# Fitting a nanobody to a mixed hydrophobic and acidic surface

This site asks a binder to solve two chemical problems at once: covering a patch of aromatic and aliphatic side chains, and accommodating the carboxylates and exposed loop backbone around it. The target is a WW domain-containing protein from the Bacteroidota/Chlorobiota group, possibly a single domain of it, and the binder is a nanobody. All structures and binding effects here were computed, and none was measured.

Target sequence: MKKILHLLAILAFCSSYSQDWKMLFESEMGTYYYKPNTDETAWVKIVSNKTEYYPSKTSTQTKTVDGHKTILWKFNCRSRKLGIIKSTTYSKNGKVLESFSENEILVEMDYVNPDSIGEELLNYFCTSE

Starting nanobody: QVQLQESGGGLVQPGGSLRLSCTASESISSFRYMGWYRQISGKERELVARIRSSTGSTDYSDSVKGRFTITRDNTKNTVYLQMNSLKRGDTAVYYCNAERRKDFSYEKIWGQGTQVTVSS

Numbering is sequential along each chain, with no antibody scheme applied. Each round mutated the parent, meaning the best nanobody so far.

At the start, the binder's CDR3 placed Phe104 in the hydrophobic patch and Tyr106 against target Phe100. Arg32 in CDR1 and Arg52 in CDR2 met target glutamates, while framework residues rested on target Thr58.

## Round 1: Phe104Leu + Lys108Ile

Predicted binding was essentially unchanged, so the parent stayed. Phe104 had contacted target Met29, Tyr32, Ile46, Ile71, Trp73, Ile117 and Leu121, whereas leucine reached only Tyr32, Trp73 and Ile117. Ile108 kept the packing and backbone hydrogen bond with target Tyr54 but lost the hydrogen bond to the Lys57 backbone. Binder Tyr106 gained contact with target Ile84, which may have partly compensated.

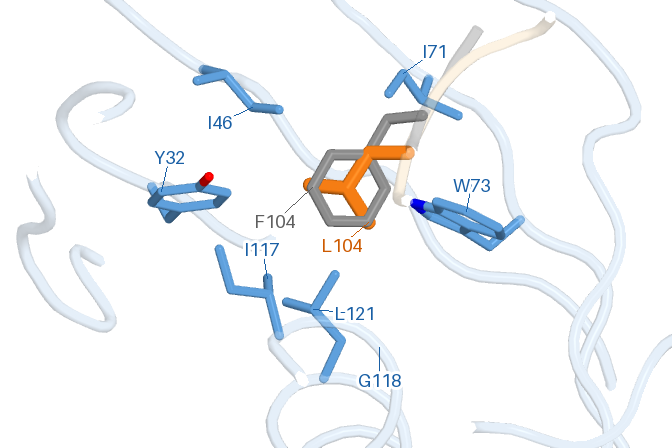
Phe104Leu near target Tyr32, Trp73 and Ile117, with the old side chain gray, the new one orange and target residues blue. Dashes in these pictures mark polar contacts in a single prediction; a bond that most other predictions lack is treated as absent in the text.

## Round 2: Phe104His + Tyr106Ile

The modelled interface deteriorated sharply, and the pair was dropped. No reliable binding arrangement emerged. Histidine probably suited the hydrophobic patch poorly, and isoleucine removed the ring that had met target Phe100, but either could have been responsible.

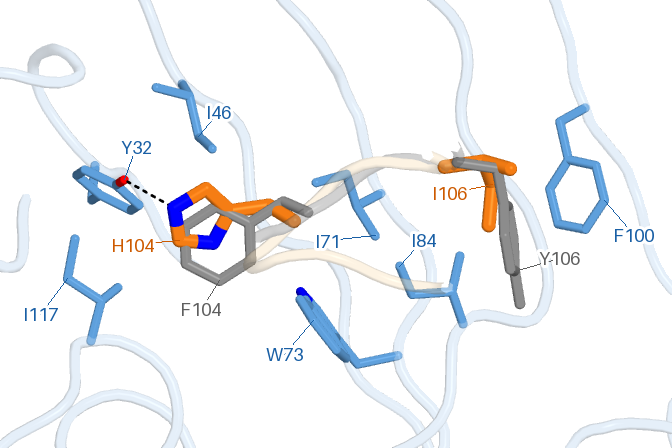
Phe104His + Tyr106Ile with target Tyr32, Trp73 and Phe100.

## Round 3: Ser105Ala + Tyr106Ala

This pair was strongly disfavored by the calculation and discarded. The binder could not be placed with confidence. Ser105 had only grazed target Ile84, so losing the tyrosine's packing against target Phe100 seemed the likelier cause.

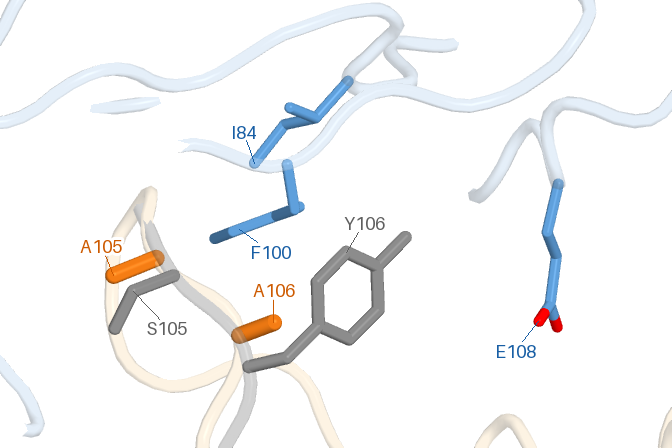
Ser105Ala + Tyr106Ala beside target Ile84 and Phe100.

## Round 4: Arg52Ser + Thr55Tyr

These mutations were expected to reduce affinity and were not kept. Arg52 had formed salt bridges with target Glu102 and Glu108 and a hydrogen bond to the Leu106 backbone. Serine, short and neutral, only brushed Glu108. Tyr55 skimmed target Ile105 through Glu108, apparently too lightly to compensate.

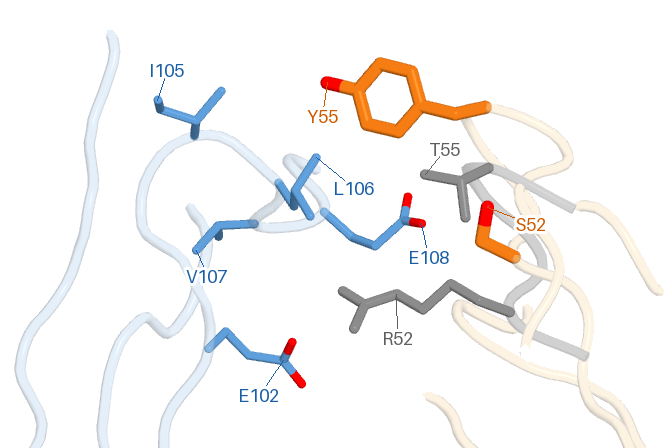
Arg52Ser + Thr55Tyr near target Glu102, Leu106 and Glu108.

## Round 5: Asp103Glu + Lys108Leu

The modelled interface improved, and this variant became the parent. Asp103 had rested against target Met29, while glutamate, one methylene longer, hydrogen-bonded to the backbone of target Gly118. Leu108 kept the target Tyr54 contacts and packed against Lys57 instead of hydrogen-bonding to it. Binder Arg101 also gained a bond to the target Glu108 backbone. Extra reach at 103 plausibly helped, though neither mutation was tested alone.

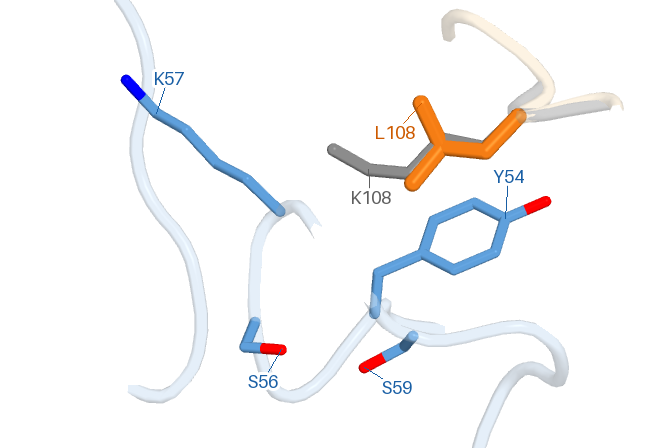
Lys108Leu beside target Tyr54 and Lys57.

## Round 6: Arg32His + Leu108Met

The variant underperformed badly in silico and was set aside. Its placement was too uncertain to read contacts from. Mostly neutral histidine would be unlikely to preserve Arg32's salt bridge with target Glu102, although methionine may also have disturbed the packing on target Tyr54 and Lys57.

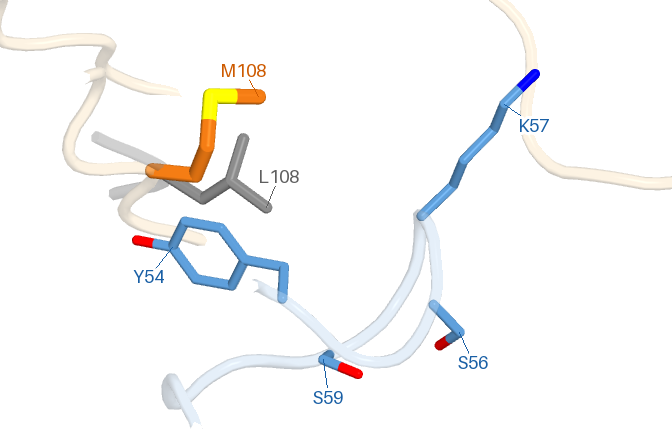
Leu108Met with target Tyr54, Ser56 and Lys57.

## Round 7: Phe104Leu + Leu108Arg

This combination was predicted to strengthen binding and replaced the parent. Leu104 again covered less of the patch than phenylalanine, retaining target Tyr32, Trp73 and Ile117. Arg108 kept leucine's contacts, added hydrogen bonds to the backbone of target Ser56, Lys57 and Ser59, and formed a salt bridge with Glu98. That network may have driven the gain, along with new packing of binder Arg101 and Tyr106 on target Ile84.

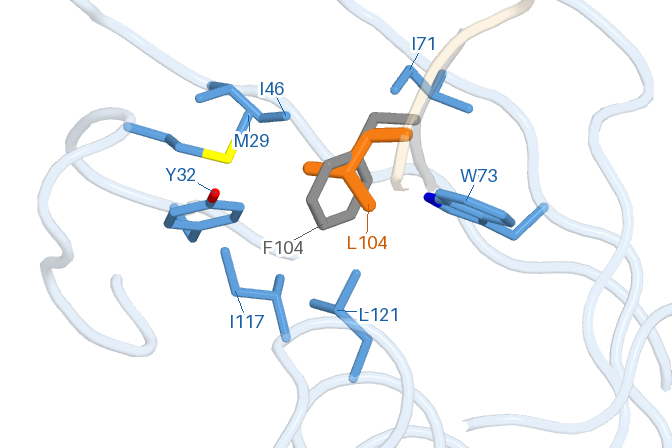
Phe104Leu among target Tyr32, Ile46, Trp73 and Ile117.

## Round 8: Arg32Lys + Arg108Leu

The calculation showed no clear preference, and the parent was retained. Lys32 preserved the salt bridge with target Glu102. Leu108 gave up arginine's polar network, and the packing on target Ile84 lapsed. Meanwhile, binder Glu99 paired with target Lys57 and binder Glu103 hydrogen-bonded to target Ser116, perhaps balancing the losses.

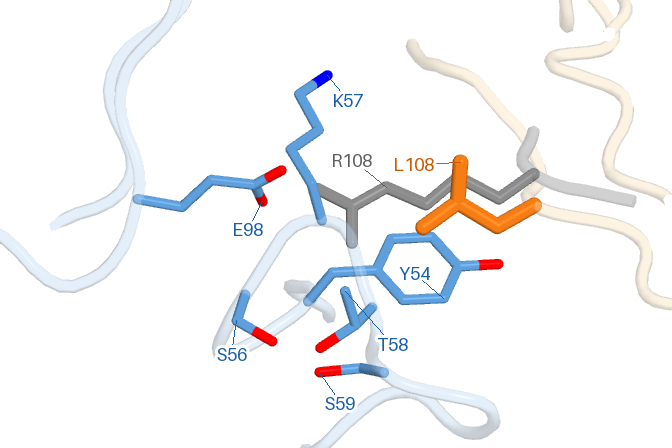
Arg108Leu near target Tyr54, Lys57 and Glu98.

## Round 9: Arg32Lys + Arg100Lys + Ser105Gly + Arg108Leu

Together these outperformed the parent in silico, and all were carried forward. The contacts shifted much as in round 8, with binder Arg101 now also packing on target Glu108. Only Arg100Lys and Ser105Gly distinguished the two variants, yet position 100 had no stable target contact and 105 merely grazed target Ile84. The contacts did not explain the gain, though glycine may have eased the CDR3 conformation.

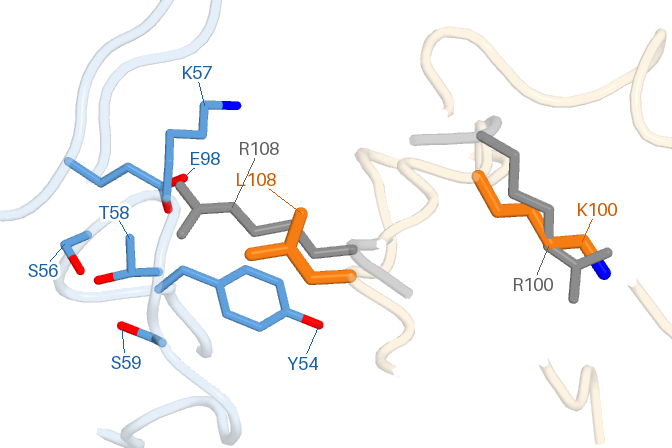
Arg108Leu + Arg100Lys with target Tyr54, Lys57 and Glu98.

## Round 10: Glu103Asp + Leu108Arg

Predicted binding weakened, leaving the parent in place. Glu103 had hydrogen-bonded to target Ser116 and the Gly118 backbone while packing on Ile117 and Gly118. Aspartate, apparently too short, lost all of that. Arg108 recovered its backbone hydrogen bonds but not the salt bridge with target Glu98, and binder Glu99 lost target Lys57.

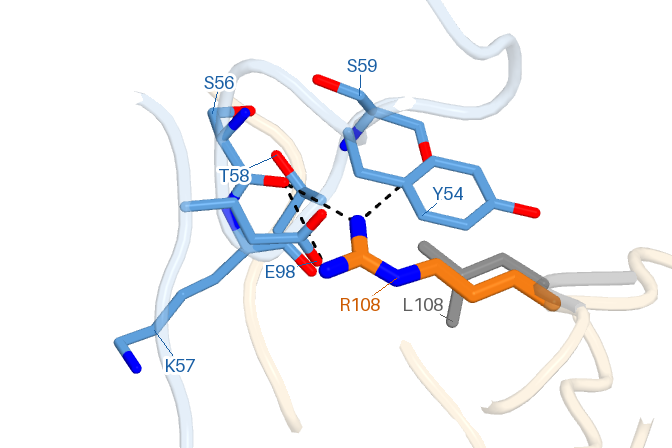
Leu108Arg beside target Ser56, Lys57 and Ser59.

## Round 11: Glu103Asp + Leu108Ile

The pair was expected to reduce affinity substantially and was rejected. Aspartate again made only glancing contacts, while Ile108 matched leucine's contacts with target Tyr54 and Lys57. Since only position 108 differed from round 10, arginine's extra hydrogen bonds may have cushioned the loss there.

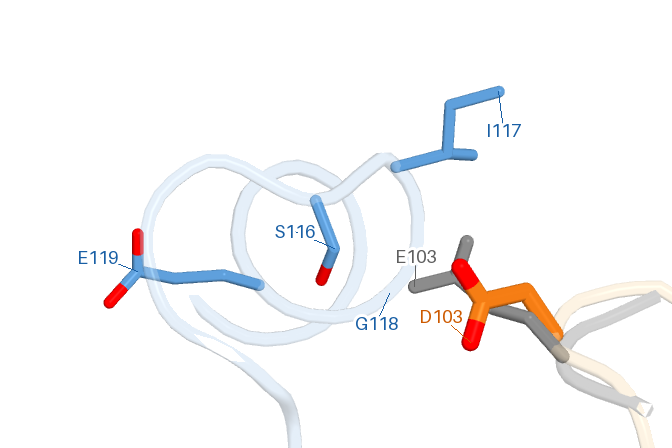
Glu103Asp facing target Ser116, Ile117 and Gly118.

## Round 12: Glu99Asp + Leu104Lys

The calculation heavily disfavored this variant, which went no further. It yielded no trustworthy complex. Leu104 had sat among target Met29, Tyr32, Ile46, Trp73 and Ile117, where burying a charge would probably be costly. Shortening Glu99 could also have strained its salt bridge with target Lys57.

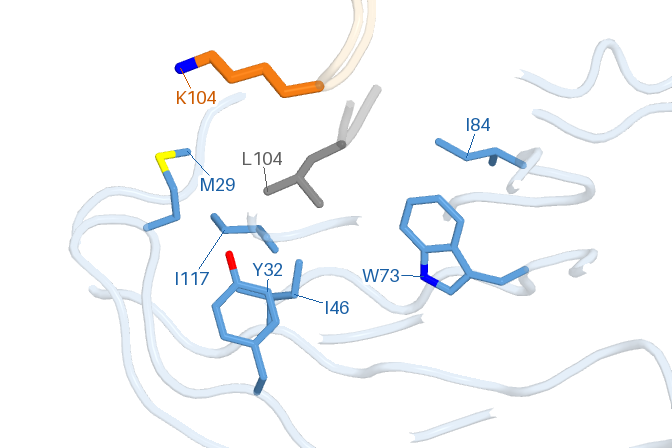
Leu104Lys, laid onto the parent's pose, near target Tyr32, Trp73 and Ile117.

## Round 13: Arg101Pro + Leu108Pro

The modelled interface deteriorated severely, and the parent stood. No dependable pose was found. Proline at 101 could not maintain the salt bridge with target Asp110. At 108, its missing amide hydrogen and restricted backbone may have disrupted the bond to target Tyr54.

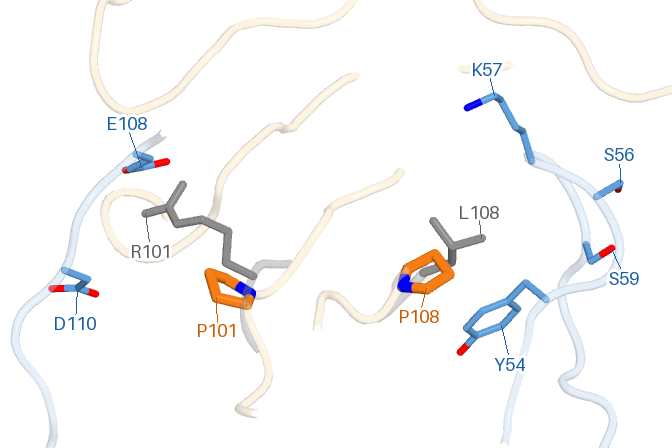
Arg101Pro + Leu108Pro with target Tyr54, Glu108 and Asp110.

## Round 14: Arg52Lys + Leu104Ile + Tyr106Arg + Leu108Ile

This set was predicted to weaken binding greatly and was abandoned. Lys52 kept the charge but lost both salt bridges and the backbone hydrogen bond, suggesting that arginine's forked guanidinium mattered. Ile104 lost target Tyr32 and Ile46, and Ile108 lost target Lys57. Arg106 formed a salt bridge with target Glu98 and still met Phe100, but no longer packed on Tyr54. The blame could not be divided.

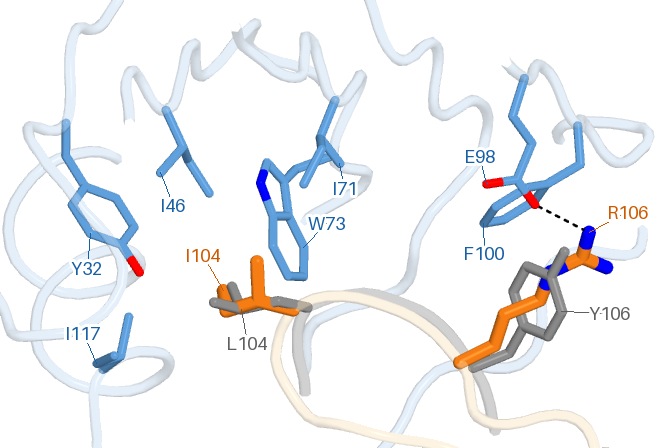
Leu104Ile + Tyr106Arg near target Tyr32, Trp73, Glu98 and Phe100.

## Round 15: Ser54Pro + Glu107Arg

The variant fell far below the parent in silico and was dropped. Proline removed the hydroxyl with which Ser54 had hydrogen-bonded to target Glu108. Binder Arg52 and Arg101 also lost their salt bridges to target Glu108 and Asp110, respectively, suggesting a wider disturbance. Position 107 only skimmed target Tyr54 with either side chain.

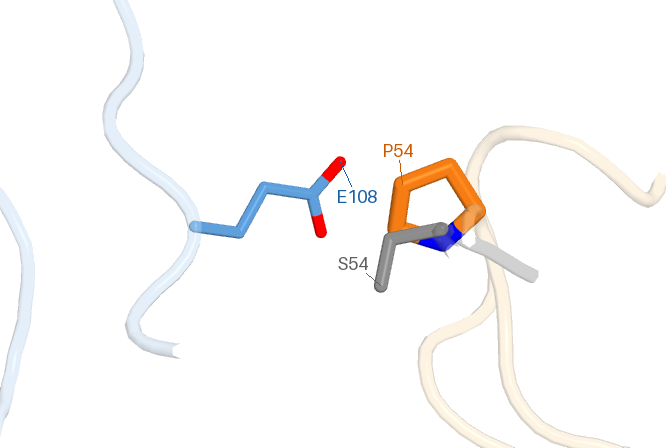
Ser54Pro next to target Glu108.

## Round 16: Glu103Lys + Tyr106Phe

A large drop in affinity was expected, so neither mutation was kept. Lys103 lost the hydrogen bonds to target Ser116 and Gly118, plausibly because an ammonium cannot accept them. Phe106 preserved the packing on target Tyr54, Glu98 and Phe100 but lacked the hydroxyl that had bonded to Glu98. The salt bridges to target Lys57 and Asp110 also disappeared.

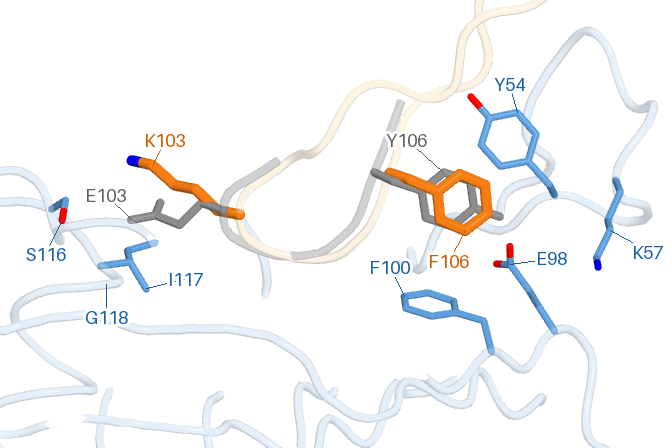
Glu103Lys + Tyr106Phe with target Glu98, Phe100, Ser116 and Gly118.

## Round 17: Glu99Trp + Gly105Arg

The modelled interface held about level, and the parent remained. Trp99 traded the salt bridge with target Lys57 for packing on Lys57 and Phe100. Arg105 reached target Glu52 with a salt bridge and Tyr54 with a hydrogen bond. Binder Tyr106 and Glu103 each lost some packing, so gains and losses may have cancelled.

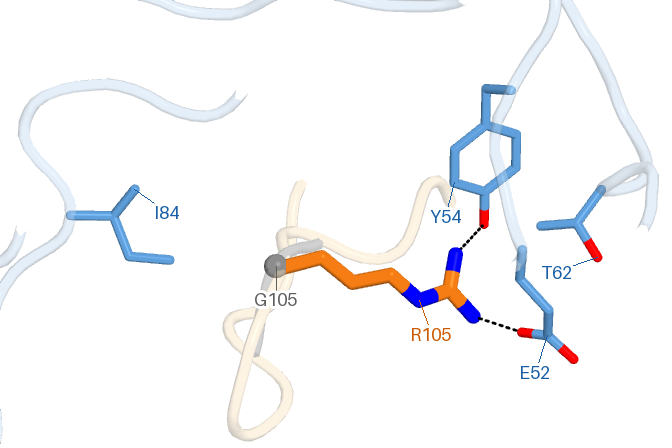
Gly105Arg near target Glu52 and Tyr54.

## Round 18: Lys32Asn + Tyr106Leu

The calculation strongly disfavored the pair, and it was not adopted. Neutral Asn32 lost the salt bridge with target Glu102. Leu106 held target Phe100 but lost Tyr54 and Glu98, and binder Arg52 lost its salt bridge with target Glu108. Both mutations probably contributed.

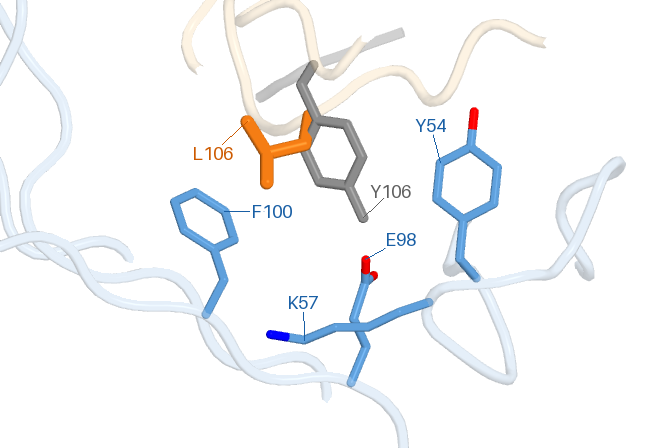
Tyr106Leu beside target Tyr54, Glu98 and Phe100.

## The resulting design

The round 9 variant was the best overall, far outperforming the start in silico with a confidently modelled interface. It carried Arg32Lys + Arg100Lys + Asp103Glu + Phe104Leu + Ser105Gly + Lys108Leu.

Final sequence: QVQLQESGGGLVQPGGSLRLSCTASESISSFKYMGWYRQISGKERELVARIRSSTGSTDYSDSVKGRFTITRDNTKNTVYLQMNSLKRGDTAVYYCNAEKRKELGYELIWGQGTQVTVSS

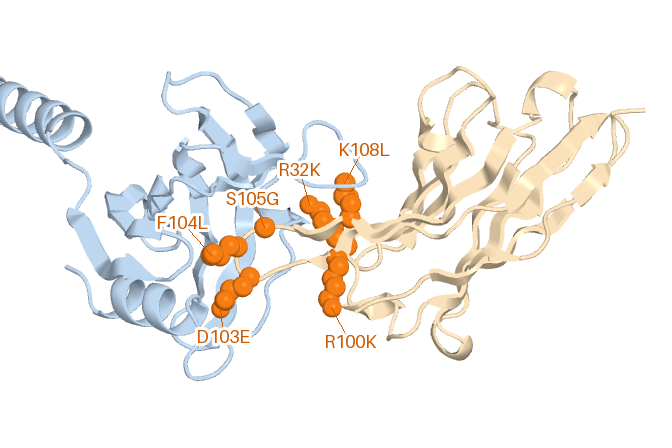
The final complex, with the target pale blue, the binder pale orange and side chains that differ from the start as orange spheres.

## What this target wants from a binder

Mutations always came in groups, so single-position preferences are inferences. For the patch around target Tyr32, Trp73 and Ile117, the predictions favor leucine or phenylalanine at binder 104. Beside it, they favor tyrosine at 106, spanning target Tyr54, Glu98 and Phe100, and glutamate at 103, long enough to reach target Ser116 and Gly118.

Against target Glu102, Glu108 and Asp110, they favor arginine or lysine at binder 32, arginine at 52 and 101, and serine at 54. Binder 108 can be leucine or arginine, with its backbone bonded to target Tyr54, while 99 and 105 appear more permissive. Framework Tyr37, Arg45 and Trp110 packed on target Thr58 but were never varied.

The predictions argue against polar or charged side chains at binder 104, replacing Tyr106, shortening Glu103 or reversing its charge, removing the positive charges facing the target's carboxylates, and putting proline at 54, 101 or 108.